The target is a bacterial PIN domain-containing protein.

Target sequence: MKLLLDTHILIWLIAGSEKLNKTARYAIEDENNSLYFSIASLWEITIKISLGKLELGMSLEQIMTNFILPSGLRILPIHISHLSVLEDLPFHHRDPFDRMLVSQAISESLTLISEDEVFGEYAVKTLW

Starting nanobody, numbered sequentially along its chain: QVQLQESGGGLVQPGGSLRLSCAASGFKFFVAAMSWVRQAPGEGREWVSGINTQGTITDYADSVKGRFTIARDNVKNTLYLLMDSLKSDDTAVYYCAKGIGQQPSRDLSRLDSWGQGTQVTVSS

In silico complex, binder last:
Amino acid sequence: MKLLLDTHILIWLIAGSEKLNKTARYAIEDENNSLYFSIASLWEITIKISLGKLELGMSLEQIMTNFILPSGLRILPIHISHLSVLEDLPFHHRDPFDRMLVSQAISESLTLISEDEVFGEYAVKTLW
Amino acid sequence: QVQLQESGGGLVQPGGSLRLSCAASGFKFFVAAMSWVRQAPGEGREWVSGINTQGTITDYADSVKGRFTIARDNVKNTLYLLMDSLKSDDTAVYYCAKGIGQQPSRDLSRLDSWGQGTQVTVSS
């Protein structure tokens, strides 16, 4: 499967958190699955760090060098095709980062890993 | 399928050193906590050491603390055990084991995959 991590899942992987459920852990650890995260999630994380609302104990450079590069996680940039999907996306969320993730998952045919039940209201496959 | 292959065992004199390696494949190594477990002849399995996914949290059995060092390389998908000041009591088969979570646990029931083991013999 091609899996897109939501921002909380990405944070929990970086931090080594036990908050991942069994289904998500097995899907992420399965080497037959391709793992993606959005550049929008790094942007959201960076905002939270700059506001003092998130502490990871690592700079962005350290996250990239010490976590992202060794993990084989693929960064999904934002393309105009993702924005075209976003333009017509129903407002089940108000969070612009979550709406970007949904739009990217629809556009790229990715399964979204997230505990947030609101994602199930979109035309996107979810896993939790 | 999860595969764990230990190496680096052998015969060593008391006070000697060994480095064990465990090559991991068949799963994404970076999302699993890892452990070393040993079994001496005629004994049950003894948890030796564990390490979290990032290598930032380590834990050791009291019997090896200060002498053994656990480490991991998430680029090479390899777990290590550096054993210094070896004693005859350290003679055992050493197993690499995969955890079901991201943090190390001393509870052997939370280890879901095992290697075949490598023999360490400390001559006395």

Every structure and binding effect here comes from a computer model's assessment of the interface, and none has been measured.

## Q54T in CDR2

What does Q54T do to the starting nanobody? It is predicted to be harmless. The binder's Q54 only grazes the target's L13 to G16 and F67, and the shorter threonine still brushes L13 and I14. There seems to be little here to lose. The starting design remains the current lead.

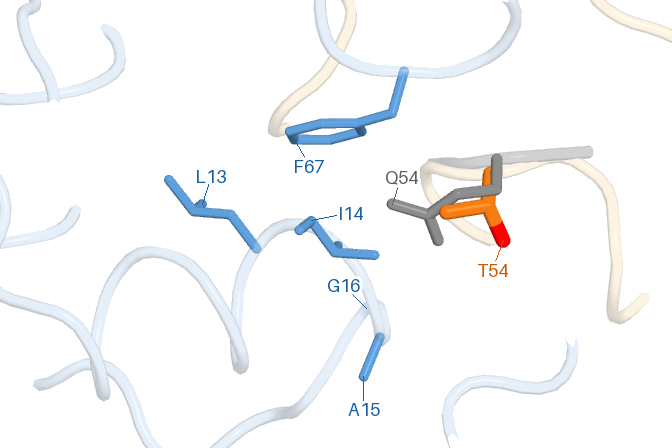
Q54T beside target L13 to G16 and F67, with the old side chain gray, the new one orange and target residues blue. Throughout, dashed lines are the polar contacts of just the one model drawn; a bond that most other predictions lack is treated as absent in the text.

## I100T and Q102Y

How does the pair I100T and Q102Y fare? It is expected to hurt badly, and the lead stays. In the lead, the backbone of I100 hydrogen-bonds to target R25, while Q102 lies against target L13 and G16 and bonds to the backbone of W12 and S17. The mutant cannot be placed reliably on the target. A rigid ring may fit poorly where glutamine sat, but the two edits cannot be separated here.

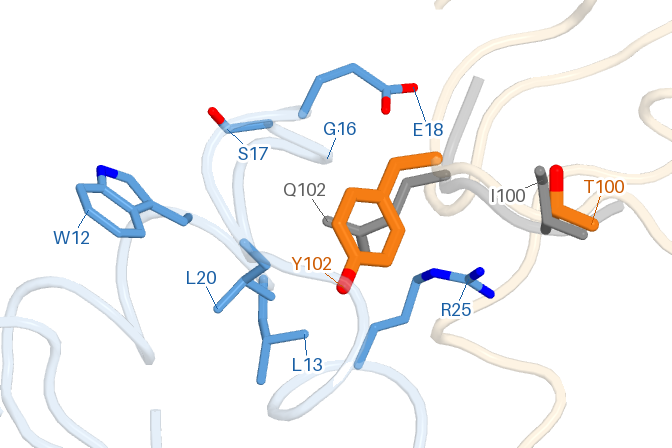
Q102Y and I100T near target W12, L13, G16, S17 and R25.

## G26N and F30L

What if CDR1 takes G26N and F30L? Together they are predicted to be very harmful, and neither is kept. The binder's G26 makes a backbone hydrogen bond to target E31, and F30 rests on target F67 and S71. The mutant has no dependable binding geometry. Leucine is hydrophobic too, but it may be a poor substitute for a flat ring lying against another ring.

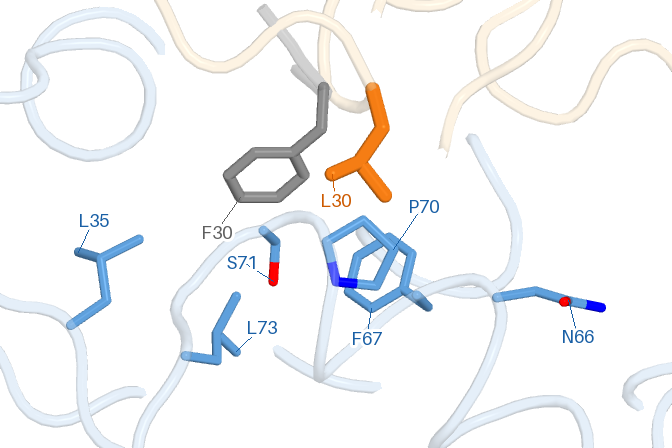
F30L with target F67, P70 and S71.

## G26F and D112N

Does combining G26F with D112N change the picture? This mutant is expected to hurt binding, so the lead stands. F26 retains the backbone bond to target E31, and binder position 112 has no consistent contact before or after. Elsewhere, Q102 loses its bond to the backbone of target W12. The contacts at the edited positions do not explain the decline.

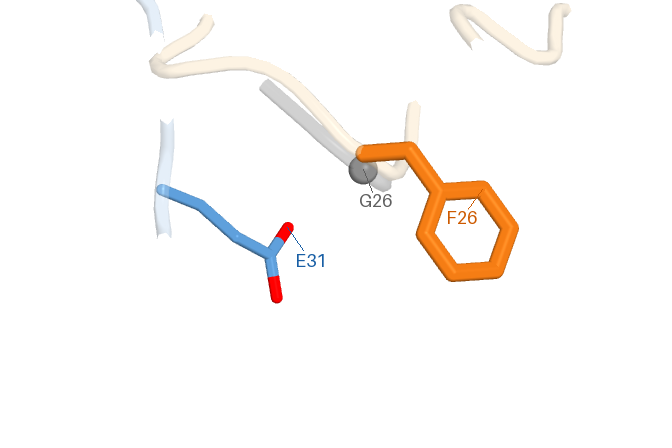
G26F next to target E31.

## Q102H in CDR3

What happens with Q102H alone? The edit is predicted to be very harmful and is dropped. Where glutamine reached the target backbone at W12 and S17, histidine leaves the binder without a convincing placement. Histidine can also form hydrogen bonds, so polarity is apparently not enough. As with tyrosine, a ring may be the wrong shape for this site.

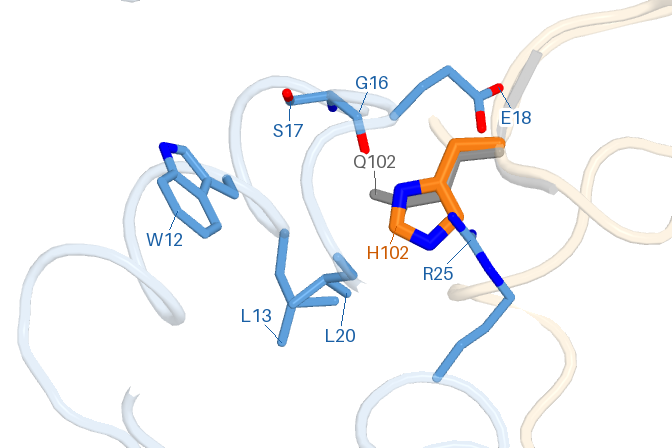
Q102H among target W12, L13, G16, S17 and E18.

## K28G in CDR1

How does the binder respond to K28G? Removing the side chain is expected to hurt severely, and the lead keeps its lysine. K28 donates hydrogen bonds to the backbone of target I28, D30 and N33, and lies along E29, E31 and L35. Glycine can supply none of those side-chain contacts and may also loosen the loop. No trustworthy complex emerges.

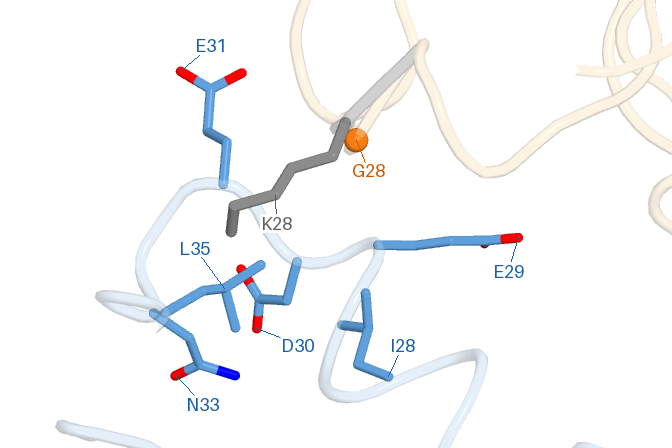
K28G with target I28 to E31, N33 and L35.

## F30M in CDR1

And F30M? It is predicted to be very harmful, leaving the lead unchanged. The binder gives up the ring that met target F67 and S71, and its position on the target becomes uncertain. With only one edit involved, this is better evidence that the patch prefers an aromatic face to a flexible hydrophobic chain.

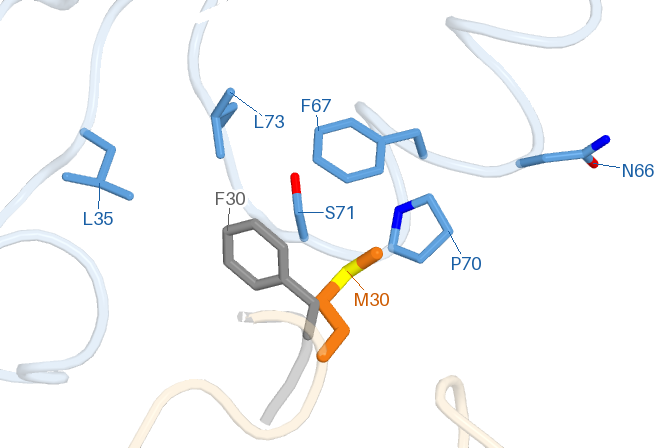
F30M beside target F67, P70 and S71.

## G26Q in CDR1

What is the effect of G26Q? It is predicted to be harmless, though it does not displace the lead. Glutamine makes the same backbone hydrogen bond to target E31 that glycine did. That contact needs no particular side chain, which probably explains why this one is tolerated.

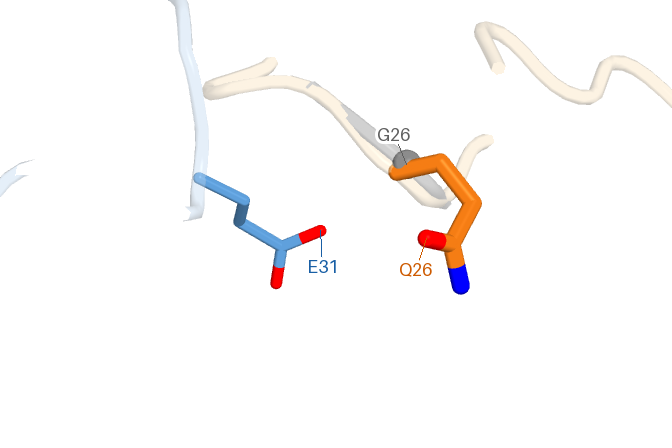
G26Q alongside target E31.

## G26R and K28R

What do two arginines, G26R and K28R, do? They are expected to help, and this mutant becomes the current lead. R26 loses the backbone bond to target E31 and now only skims it. R28 preserves all of lysine's contacts, including the bonds to the backbone of target I28, D30 and N33.

The contacts show no obvious source for the gain. Arginine's broad tip may suit that cluster of carbonyls, or extra positive charge may complement the target's acidic E29, D30 and E31. Neither edit can take the credit alone.

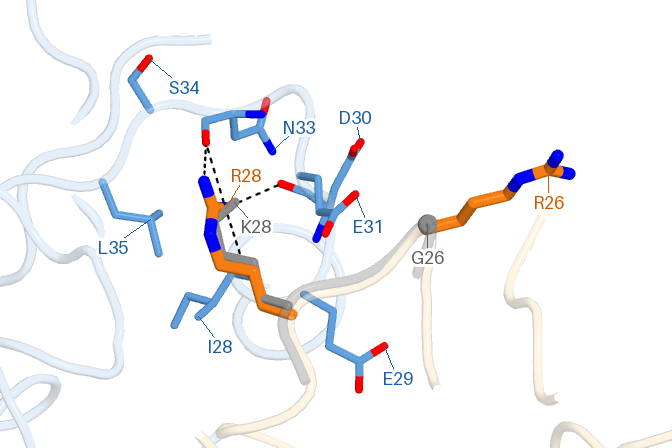
K28R and G26R along target I28 to E31 and N33 to L35.

## R26K and R28E

Where do R26K and R28E take the new lead? The pair is predicted to be very harmful, so both arginines stay. The mutant has no well-defined place on the target. R26K conserves charge at a position of marginal contact, making R28E the likelier cause. Glutamate cannot donate R28's hydrogen bonds, and it would bring negative charge to an acidic stretch of the target.

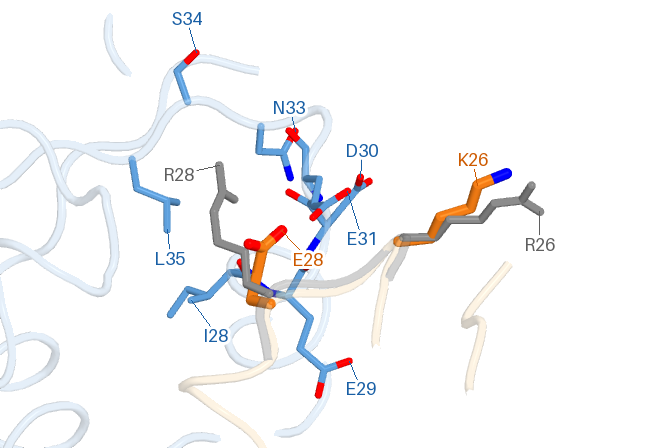
R28E and R26K laid onto the earlier design's pose, near target I28 to E31, N33 and L35.

## F27S and Q102D

How about F27S with Q102D? These edits are expected to hurt greatly and are not carried forward. In the lead, F27 lightly touches target E29 and E31, and Q102 still bonds to the backbone of target W12 and S17. The mutant's placement is too uncertain to interpret. Aspartate may be too short or too charged for the site, and losing F27 could unsettle CDR1.

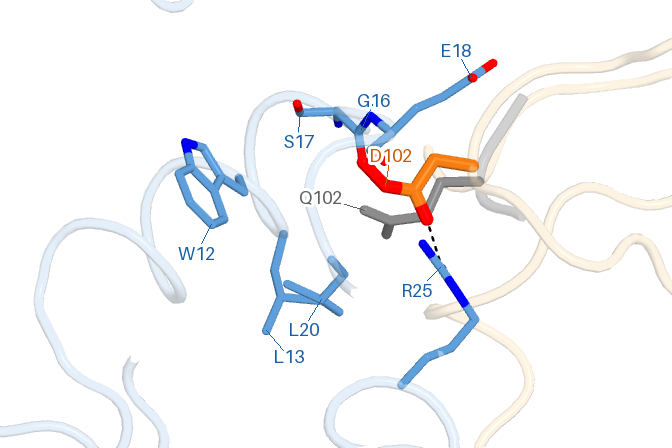
Q102D with target W12, L13, G16, S17 and E18.

## I100T and Q102M

What comes of pairing I100T with Q102M? The combination is predicted to be helpful and becomes the current lead. T100 keeps the backbone bond to target R25. M102 gives up glutamine's side-chain hydrogen bonds but nestles against target L13, G16 and R25, with its backbone still bonded to E18. Meanwhile, the binder's V31 loses contact with target L13 and I28.

Glutamine's side-chain bonds therefore look replaceable. What it shares with methionine is a long, flexible, uncharged chain, which may be what this site needs. The gain itself belongs to the two edits together.

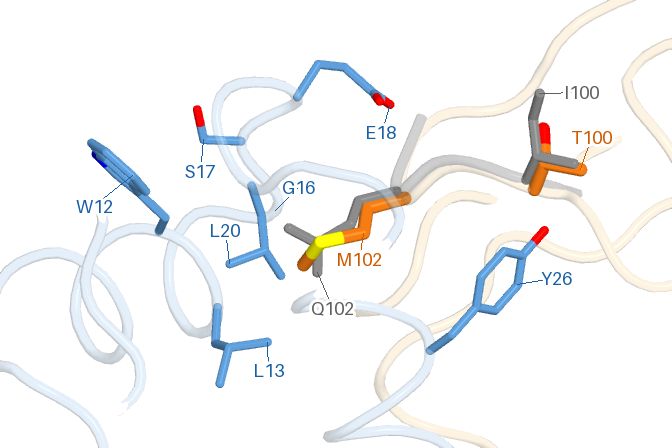
Q102M and I100T near target L13, G16, E18 and L20.

## Q54R and T100E

Do Q54R and T100E make a difference? They are predicted to be harmless but no improvement, and the lead holds. R54 reaches target A15, where glutamine only grazed L13 and I14. E100 keeps the backbone bond to target R25 and adds a salt bridge to K22. The binder's V31 also gains contacts with target R25. More contacts need not mean better predicted binding, perhaps because drawing charged groups out of water has a cost.

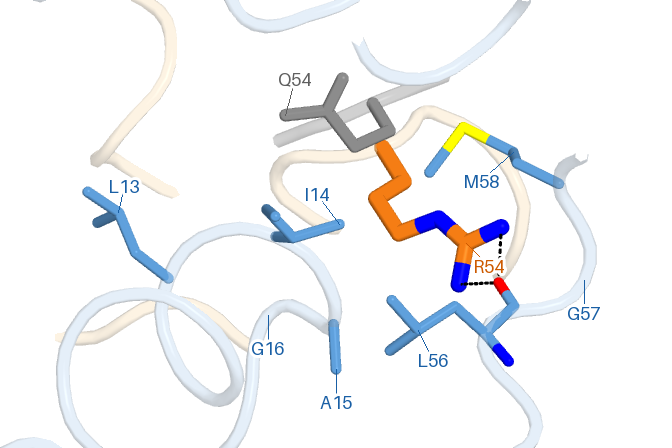
Q54R beside target L13 to G16 and L56 to M58.

## R28Q in CDR1

What does R28Q do to the lead? It is expected to hurt badly, so arginine stays. Glutamine still touches target I28, E29 and E31 and keeps the main-chain bond with E29. However, it loses the side-chain bonds to the backbone of target I28, D30 and N33, along with the contact with L35. This position seems to need both reach and a positively charged hydrogen-bond donor.

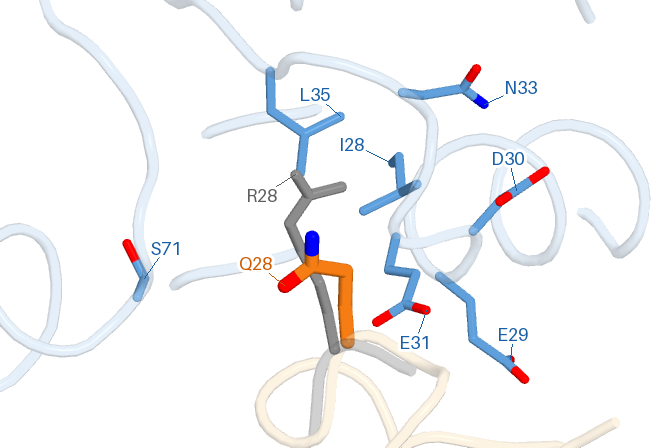
R28Q with target I28 to E31, N33 and L35.

## R110E in CDR3

What follows from the charge reversal R110E? It is predicted to be helpful, and the mutant becomes the current lead. R110 made only glancing contact with target E18, whereas E110 forms a salt bridge with target K22. The binder's V31 also settles against target R25 and bonds to it through its backbone.

Charge pairing is a plausible reason. Yet similar contacts brought no gain in the mutant carrying T100E, so the placement of the acid, or the removal of arginine near target K22, may matter too.

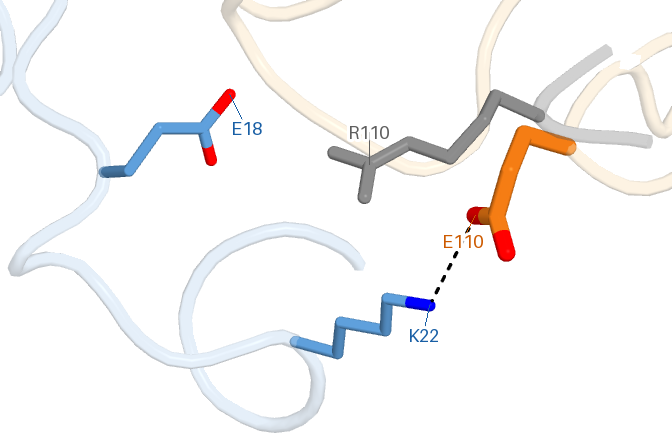
R110E with target E18 and K22.

## F30Q and A32E

How do F30Q and A32E perform together? They are expected to hurt severely, and neither is kept. Q30 touches target F67, P70 and S71, but without an aromatic ring. A32 had scant contact with the target, while E32 forms a salt bridge to its R25 and presses against its like-charged E29. Other contacts shift, with the binder's F27 leaving target E29 and V75 leaving target P70. The lost ring, the repulsion or both may outweigh the new bridge.

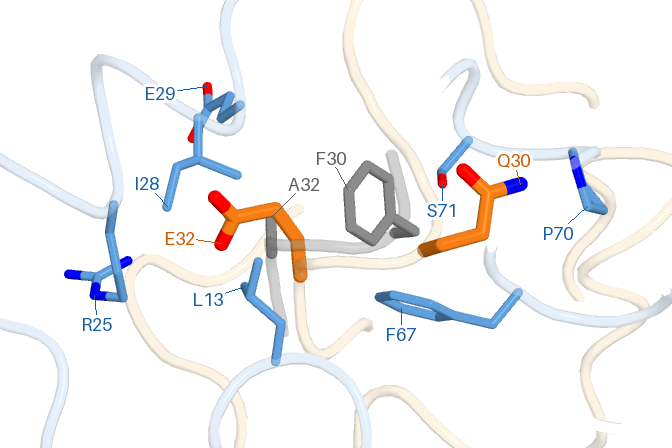
F30Q and A32E among target R25, E29, F67, P70 and S71.

## What this target wants

The best design carries G26R, K28R, I100T, Q102M and R110E. It is predicted to bind far better than the starting nanobody, with a confidently modelled interface.

Final sequence: QVQLQESGGGLVQPGGSLRLSCAASRFRFFVAAMSWVRQAPGEGREWVSGINTQGTITDYADSVKGRFTIARDNVKNTLYLLMDSLKSDDTAVYYCAKGTGMQPSRDLSELDSWGQGTQVTVSS

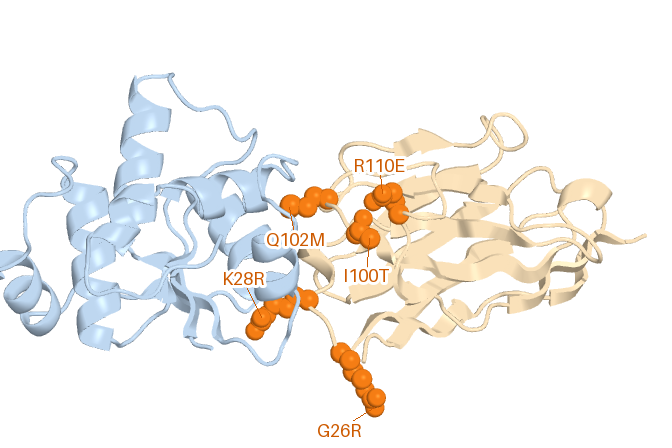
The final complex, with the target pale blue, the binder pale orange and side chains that differ from the start as orange spheres.

In CDR1, the predictions favor a long, positive side chain at binder position 28, arginine or lysine, to bond with the backbone of target I28, D30 and N33. They also favor phenylalanine at 30, against target F67 and S71.

In CDR3, they favor a long, flexible, neutral residue at 102, methionine or glutamine, beside target L13 and G16, and glutamate at 110, facing target K22. The best design also retains unedited contacts: binder K98 pairs with target E29, Q103 bonds to target G16 and E18, and V31 and V75 supply packing. Binder positions 26, 54 and 100 appear more forgiving, probably because their contacts are largely peripheral or made through the backbone.

The predictions argue against glycine, glutamine or an acid at binder position 28, against losing the ring at 30, and against a ring at 102. Aspartate at 102 and glutamate at 32 also look risky, although each was tried only alongside another edit.